The surface this binder covers is mostly helical, with a short loop alongside, and it mixes hydrophobic side chains with polar and charged ones. It belongs to an archaeal HEPN domain-containing protein.

The target sequence is: MGNYHELINKAQKEINSSDHLLFVTYNIVKDSKFVFSVTNQLIDAVKYALEALLEFERKSKLIEPYPKQFNFMVETFKKKVSERREFDERTLIFLTKLVVMEQTINTSSLHFRRGDTYVLADEEFGTQAIELQTIKSYFSSAQEFVTKVGDIIEQD

We start from this antibody Fv: VH: QVQLVQSGAEVKKPGESLKISCKGSGYSFTYHEIGWVRQKPGKGLEWVGIIIISFSDTRYSPSFQGLVTFSADKSSSTAYLQWSSLQASDTAIYYCARLGSLGRSPAMDVWGQGTTVTVSS VL: QSVLTQPPSASGTPGQRVTISCSGGSSNIGSNGVNWYQQLPATAPKLLIYNNNKRPSGVSDRFSGSKSGTSASLAISGLQSVDEADYFCAAIDDSLSSILFGGGTKLTVL

Binder residues are marked HC or LC, for heavy or light chain, and unmarked residues are the target's. Numbering runs sequentially along each chain. Every structure and binding effect you will meet here is computed, and none is measured. Each variant is compared with the baseline, our best design so far.

## Variant 1

With HC Tyr31→Phe, Phe55→Met, Ser101→Asp and Arg104→Ser, predicted affinity falls sharply. HC Met55 loses contact with Leu21, but look especially at Asp19. Its salt bridge to HC Arg104 disappears just as HC Asp101 brings a negative charge nearby, plausibly trading attraction for repulsion.

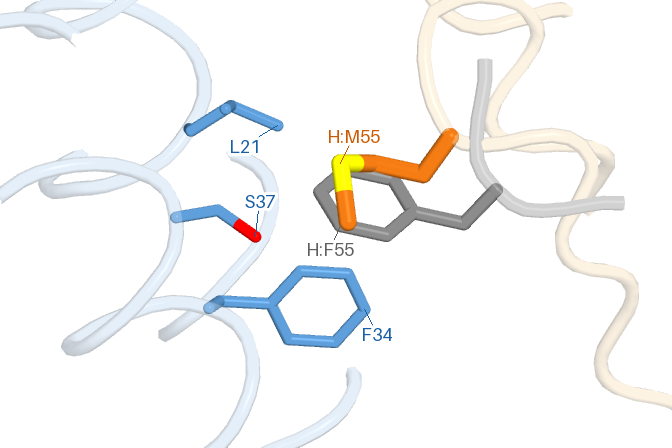
HC Phe55→Met beside Leu21, Phe34 and Ser37, with the old side chain gray, the new one orange and target residues blue. Only one of the repeated predictions is pictured each time, with dashes for its possible hydrogen bonds; the text counts only contacts that most of the models share.

## Variant 2

There is reason to expect that HC Glu33→Met, Ile50→Val, Phe55→Tyr and Ser105→Val make binding much weaker. The model cannot place this variant reliably, so we have only the old contacts. HC Glu33 hydrogen-bonds to His20 and Thr25, a role methionine is poorly equipped to fill.

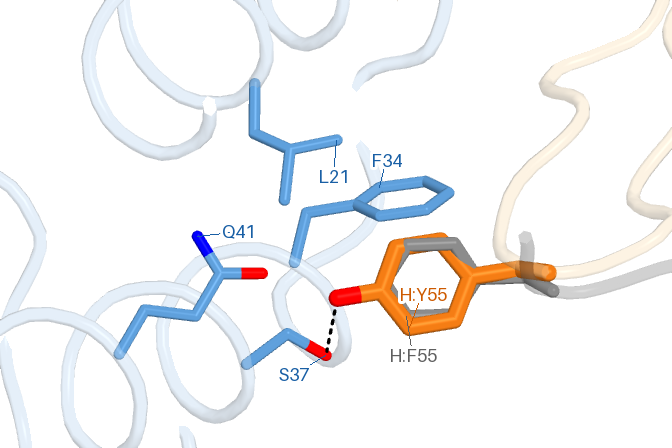
HC Phe55→Tyr with Leu21, Phe34, Ser37 and Gln41.

## Variant 3

HC Glu33→Val, Phe55→Asn, Ser101→Gly and Arg104→Ser produce far looser predicted binding than the baseline. Again the docking is uncertain. The swaps remove side chains that bond to His20, Thr25 and Asp19, plus the ring against Phe34, and any of these losses could matter.

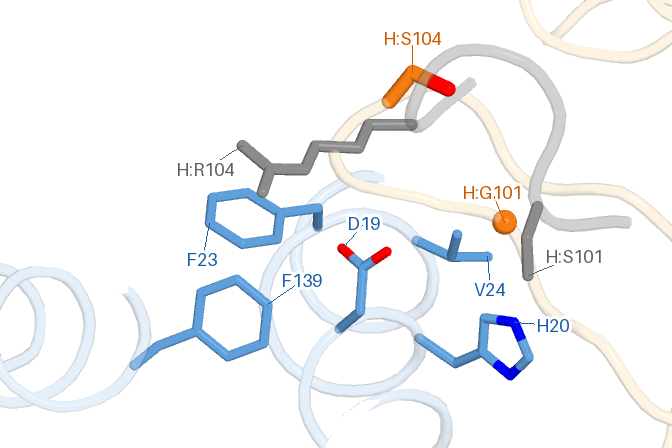
HC Arg104→Ser and Ser101→Gly near Asp19, His20 and Phe23.

## Variant 4

Make HC Arg59→Lys, Ser101→Asp and Arg104→Ile, with LC Asp94→Gly, and affinity is expected to drop steeply. No dependable structure emerges, but isoleucine and glycine cannot maintain the old salt bridges to Asp19 and Lys30. Our starting design remains the baseline.

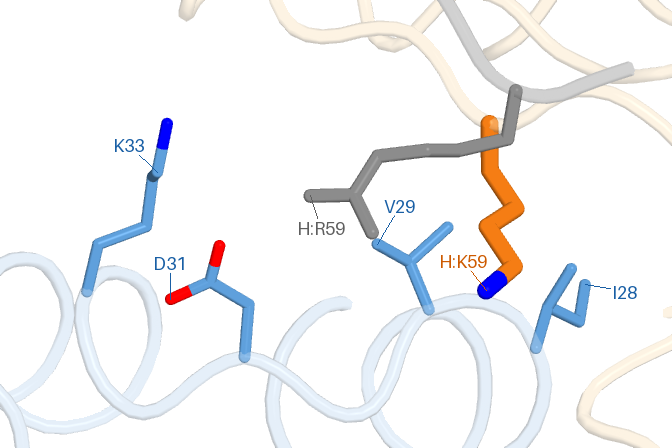
HC Arg59→Lys near Val29, Asp31 and Lys33.

## Variant 5

We can expect HC Tyr31→His and Glu33→Thr to make binding stronger. In the first heavy-chain loop, HC His31 keeps tyrosine's contacts and adds a hydrogen bond to the Lys13 backbone. HC Thr33 still bonds to Thr25 and has a backbone hydrogen bond with His20. Compact polar groups seem to suit this spot, although HC Asp57 loses its salt bridge to Lys33. Both swaps enter the baseline.

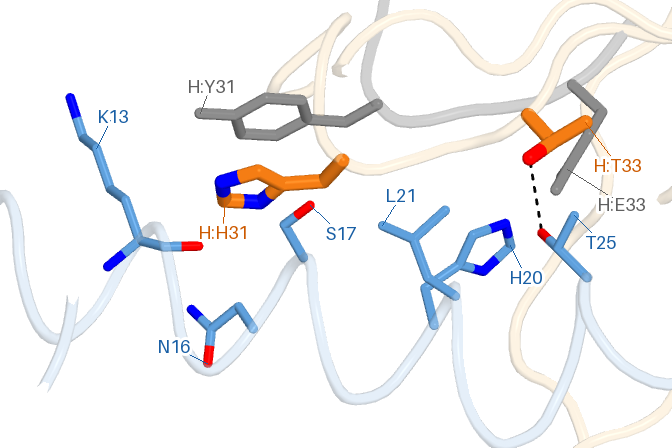
HC Glu33→Thr and Tyr31→His with Lys13, Ser17, His20 and Thr25.

## Variant 6

Against that baseline, HC His32→Gln, Ile52→Leu, Ser54→Asp and Gly100→Ser give looser modelled binding. HC Leu52 keeps isoleucine's partners, but HC Gln32 only grazes His20, where histidine lay against it. Next door, HC His31 lets go of Lys13 and HC Thr33 loses its bond to Thr25. New bonds elsewhere apparently fail to compensate.

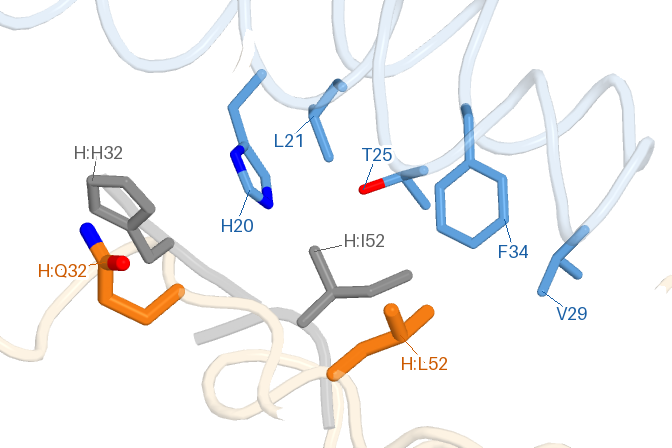
HC Ile52→Leu and His32→Gln with His20, Thr25 and Phe34.

## Variant 7

Given HC Ser28→Asn, Phe55→Leu and Asp57→Glu, plus LC Ile92→Val, predicted affinity rises. HC Asp57 has no steady partner, whereas the longer glutamate forms a salt bridge with Lys33 and rests against Phe34. That reach may outweigh the contacts surrendered by the smaller HC Leu55 and LC Val92. HC Asn28 merely brushes Lys13. We carry all four swaps forward.

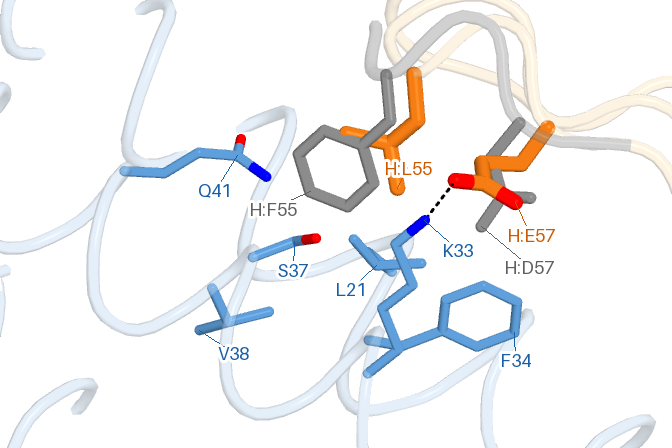
HC Phe55→Leu and Asp57→Glu with Leu21, Lys33, Phe34 and Ser37.

## Variant 8

The expectation for HC His31→Tyr, Ser54→Ala, Leu55→Pro and Arg59→Lys is much weaker binding. HC Tyr31 touches Ser17 in place of Asn16. HC Lys59 keeps the positive charge, yet loses both the Asp31 salt bridge and the Phe34 contact. Arginine's reach and flat tip may matter as well as its charge.

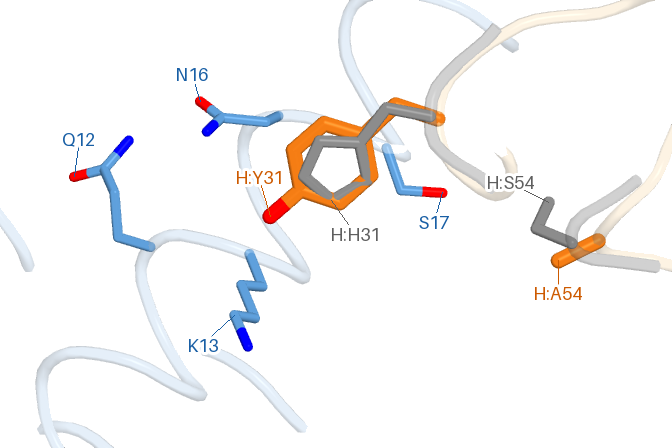
HC His31→Tyr and Ser54→Ala with Lys13, Asn16 and Ser17.

## Variant 9

HC Pro106→Tyr and LC Ser98→Asn, compared with the baseline, produce looser predicted binding. Both sit by Ile28: tyrosine leans on it as proline does, and asparagine skims it as serine does. LC Ser97 loses Val29, but other contacts appear, so the contacts don't really explain this result.

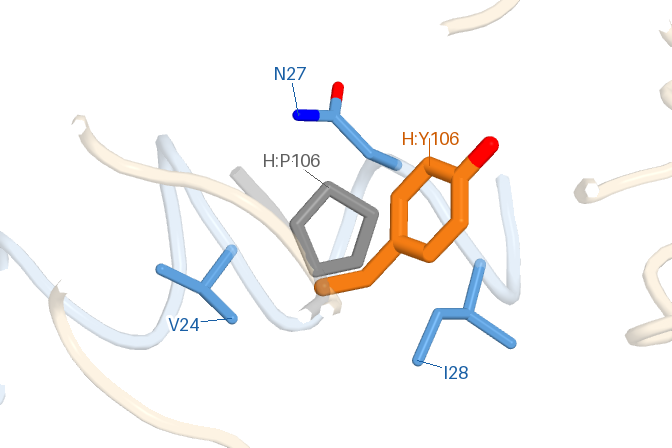
HC Pro106→Tyr beside Val24, Asn27 and Ile28.

## Variant 10

Under HC His31→Phe and His32→Gln, computed affinity falls a long way. Phenylalanine touches Ser17 rather than Asn16, and glutamine hardly reaches His20. With only these swaps present, we can infer that at least one histidine matters, though not which.

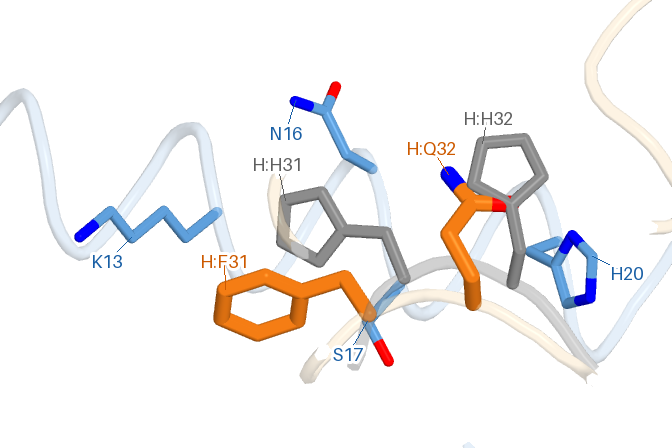
HC His31→Phe and His32→Gln with Lys13, Asn16, Ser17 and His20.

## Variant 11

There is reason to expect much weaker binding from HC Ser54→Glu, Glu57→Asn and Leu99→Tyr with LC Ser97→Val. HC Tyr99 and LC Val97 keep the old partners, Ile28 and Val29. But neutral HC Asn57 offers Lys33 only a hydrogen bond, and HC Arg59 loses its salt bridge to Asp31. Weakened charge pairing is a plausible cause.

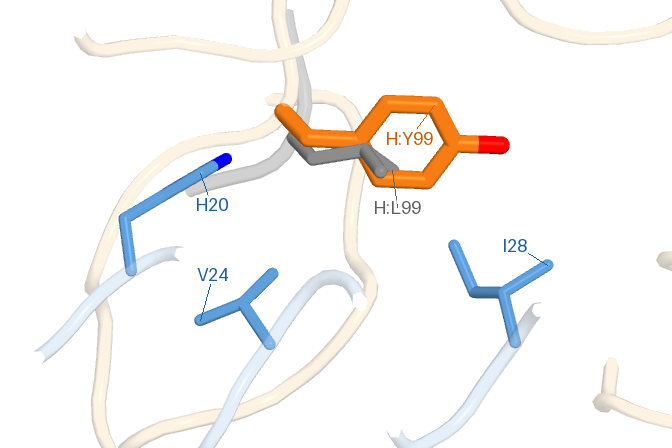
HC Leu99→Tyr with His20, Val24 and Ile28.

## Variant 12

HC His31→Asn, Ile52→Tyr and Pro106→Phe, with LC Ile99→Tyr, yield far looser modelled binding than the baseline. HC Asn31 gives up Lys13 and Asn16, HC Tyr52 gives up Thr25, and both HC His32 and Thr33 lose contacts with His20. HC Phe106 gains Val24, but the added bulk may unseat the binder from the helix.

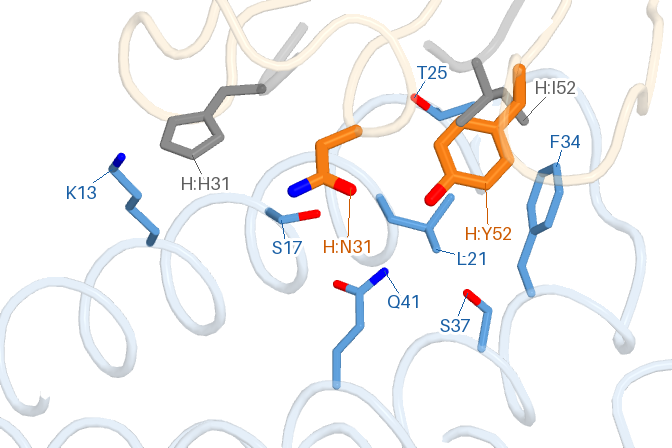
HC Ile52→Tyr and His31→Asn with Lys13, Ser17, Thr25 and Phe34.

## Variant 13

With HC Ile53→Pro, Ser54→Asp and Ser101→Gln, and LC Gly33→Asn, affinity is predicted to increase. In the third heavy-chain loop, serine only brushes His20, while HC Gln101 lies against it and hydrogen-bonds to both His20 and Asp19. A longer, neutral side chain seems well suited beside that acid. The other swapped residues make little or no contact, though we cannot exclude indirect help. All four join the baseline.

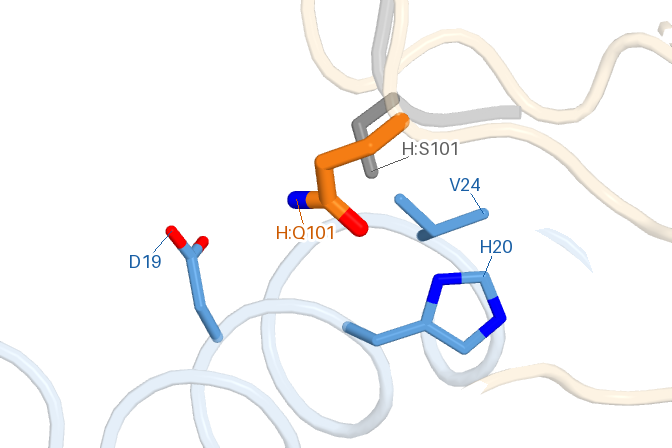
HC Ser101→Gln with Asp19, His20 and Val24.

## Variant 14

We should expect HC Thr33→Arg and Leu99→Ile, with LC Asp94→Lys and Ile99→Pro, to make binding far weaker. The model finds no convincing arrangement. Arginine may crowd the place where threonine meets Thr25, and LC Lys94 reverses the charge that pairs with Lys30.

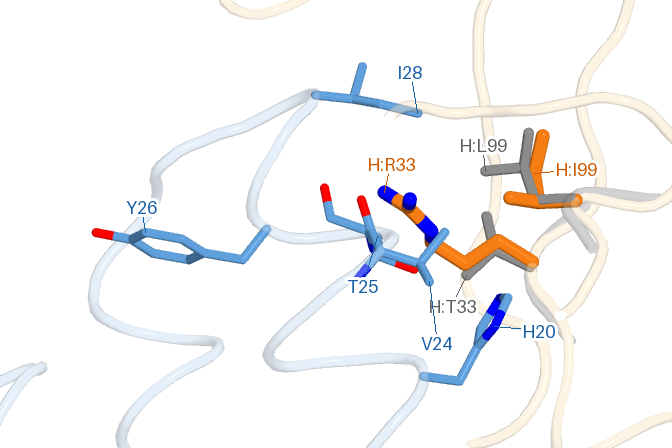
HC Thr33→Arg and Leu99→Ile laid onto the baseline's pose, near His20, Thr25 and Ile28.

## Variant 15

Set against the baseline, HC Thr33→Val, Ile52→Met and Arg59→Tyr with LC Ser98→Phe produce much looser predicted binding. HC Val33 has threonine's shape but lacks the hydroxyl that bonds to Thr25. HC Tyr59 keeps Val29 and Phe34, yet offers Asp31 a hydrogen bond instead of a salt bridge. Shape alone seems insufficient.

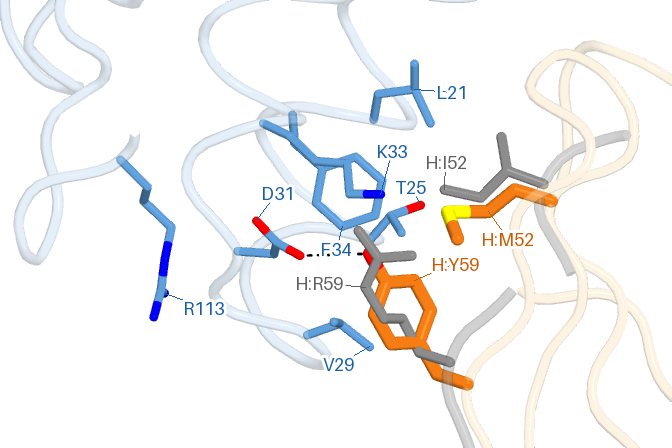
HC Arg59→Tyr and Ile52→Met with Thr25, Val29, Asp31 and Phe34.

## Variant 16

In the event of HC Ile52→Phe, Arg59→Ile, Leu99→Asn and Arg104→Thr, predicted affinity drops steeply. The placement is unreliable, so we reason from what is removed: the arginines that pair with Asp31 and Asp19, and a hydrophobic partner of Ile28.

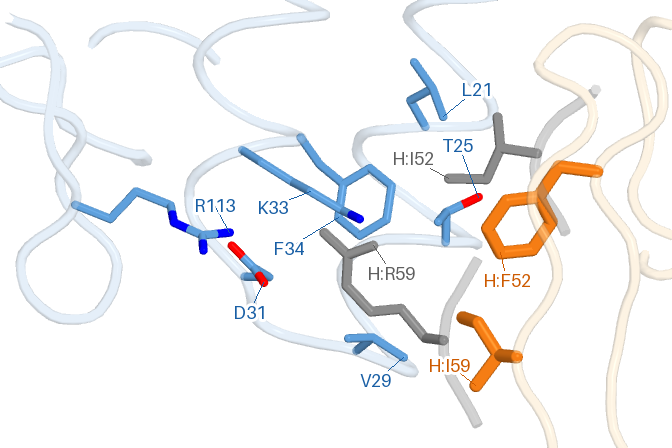
HC Arg59→Ile and Ile52→Phe near Thr25, Asp31 and Phe34.

## Variant 17

HC His31→Phe, His32→Gln, Leu55→Asn and Gly100→Ser are expected to make binding much weaker. HC Phe31 still meets Lys13 and Asn16 but cannot form histidine's bond to the Lys13 backbone, and HC Glu57 loses Phe34. HC Gln32 does keep His20 here, so losing that contact cannot be the whole story behind variants 6 and 10.

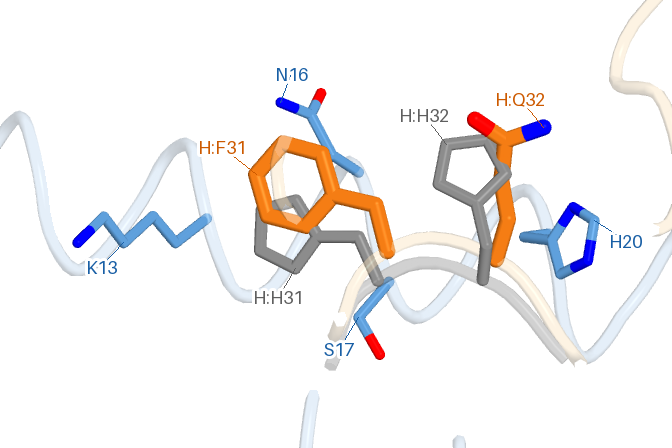
HC His31→Phe and His32→Gln with Lys13, Asn16, Ser17 and His20.

## What the target wants

Our best design is variant 13, which also carries the swaps from variants 5 and 7. Its modelled interface is confident, and it is predicted to bind far better than the start.

Its sequence is: VH: QVQLVQSGAEVKKPGESLKISCKGSGYNFTHHTIGWVRQKPGKGLEWVGIIIPDLSETRYSPSFQGLVTFSADKSSSTAYLQWSSLQASDTAIYYCARLGQLGRSPAMDVWGQGTTVTVSS VL: QSVLTQPPSASGTPGQRVTISCSGGSSNIGSNNVNWYQQLPATAPKLLIYNNNKRPSGVSDRFSGSKSGTSASLAISGLQSVDEADYFCAAVDDSLSSILFGGGTKLTVL

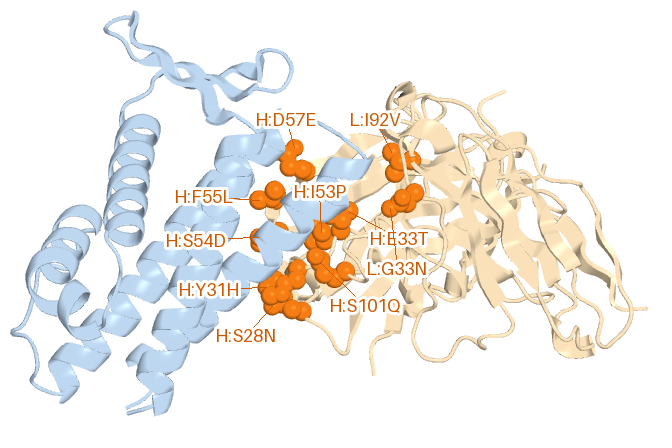
The whole final complex, with the target pale blue, the binder pale orange and side chains that differ from the start as orange spheres.

So what do the predictions favor? Along the helix from Lys13 to Thr25, they favor polar side chains that fit closely: histidines at HC 31 and 32, threonine at HC 33 and glutamine at HC 101. For the hydrophobic patches, they favor HC Ile52 against Phe34, and HC Leu99 and Pro106 with LC Val92 and Ile99 around Ile28. They also favor matched charges: HC Arg104 with Asp19, HC Arg59 with Asp31, HC Glu57 with Lys33 and LC Asp94 with Lys30.

Because the swaps come in groups, each preference is an inference. Still, the predictions advise against breaking those charge pairs, putting an acid at HC 101 beside Asp19, placing a nonpolar or bulky residue at HC 33, or introducing aromatic rings at HC 52, 99 and 106.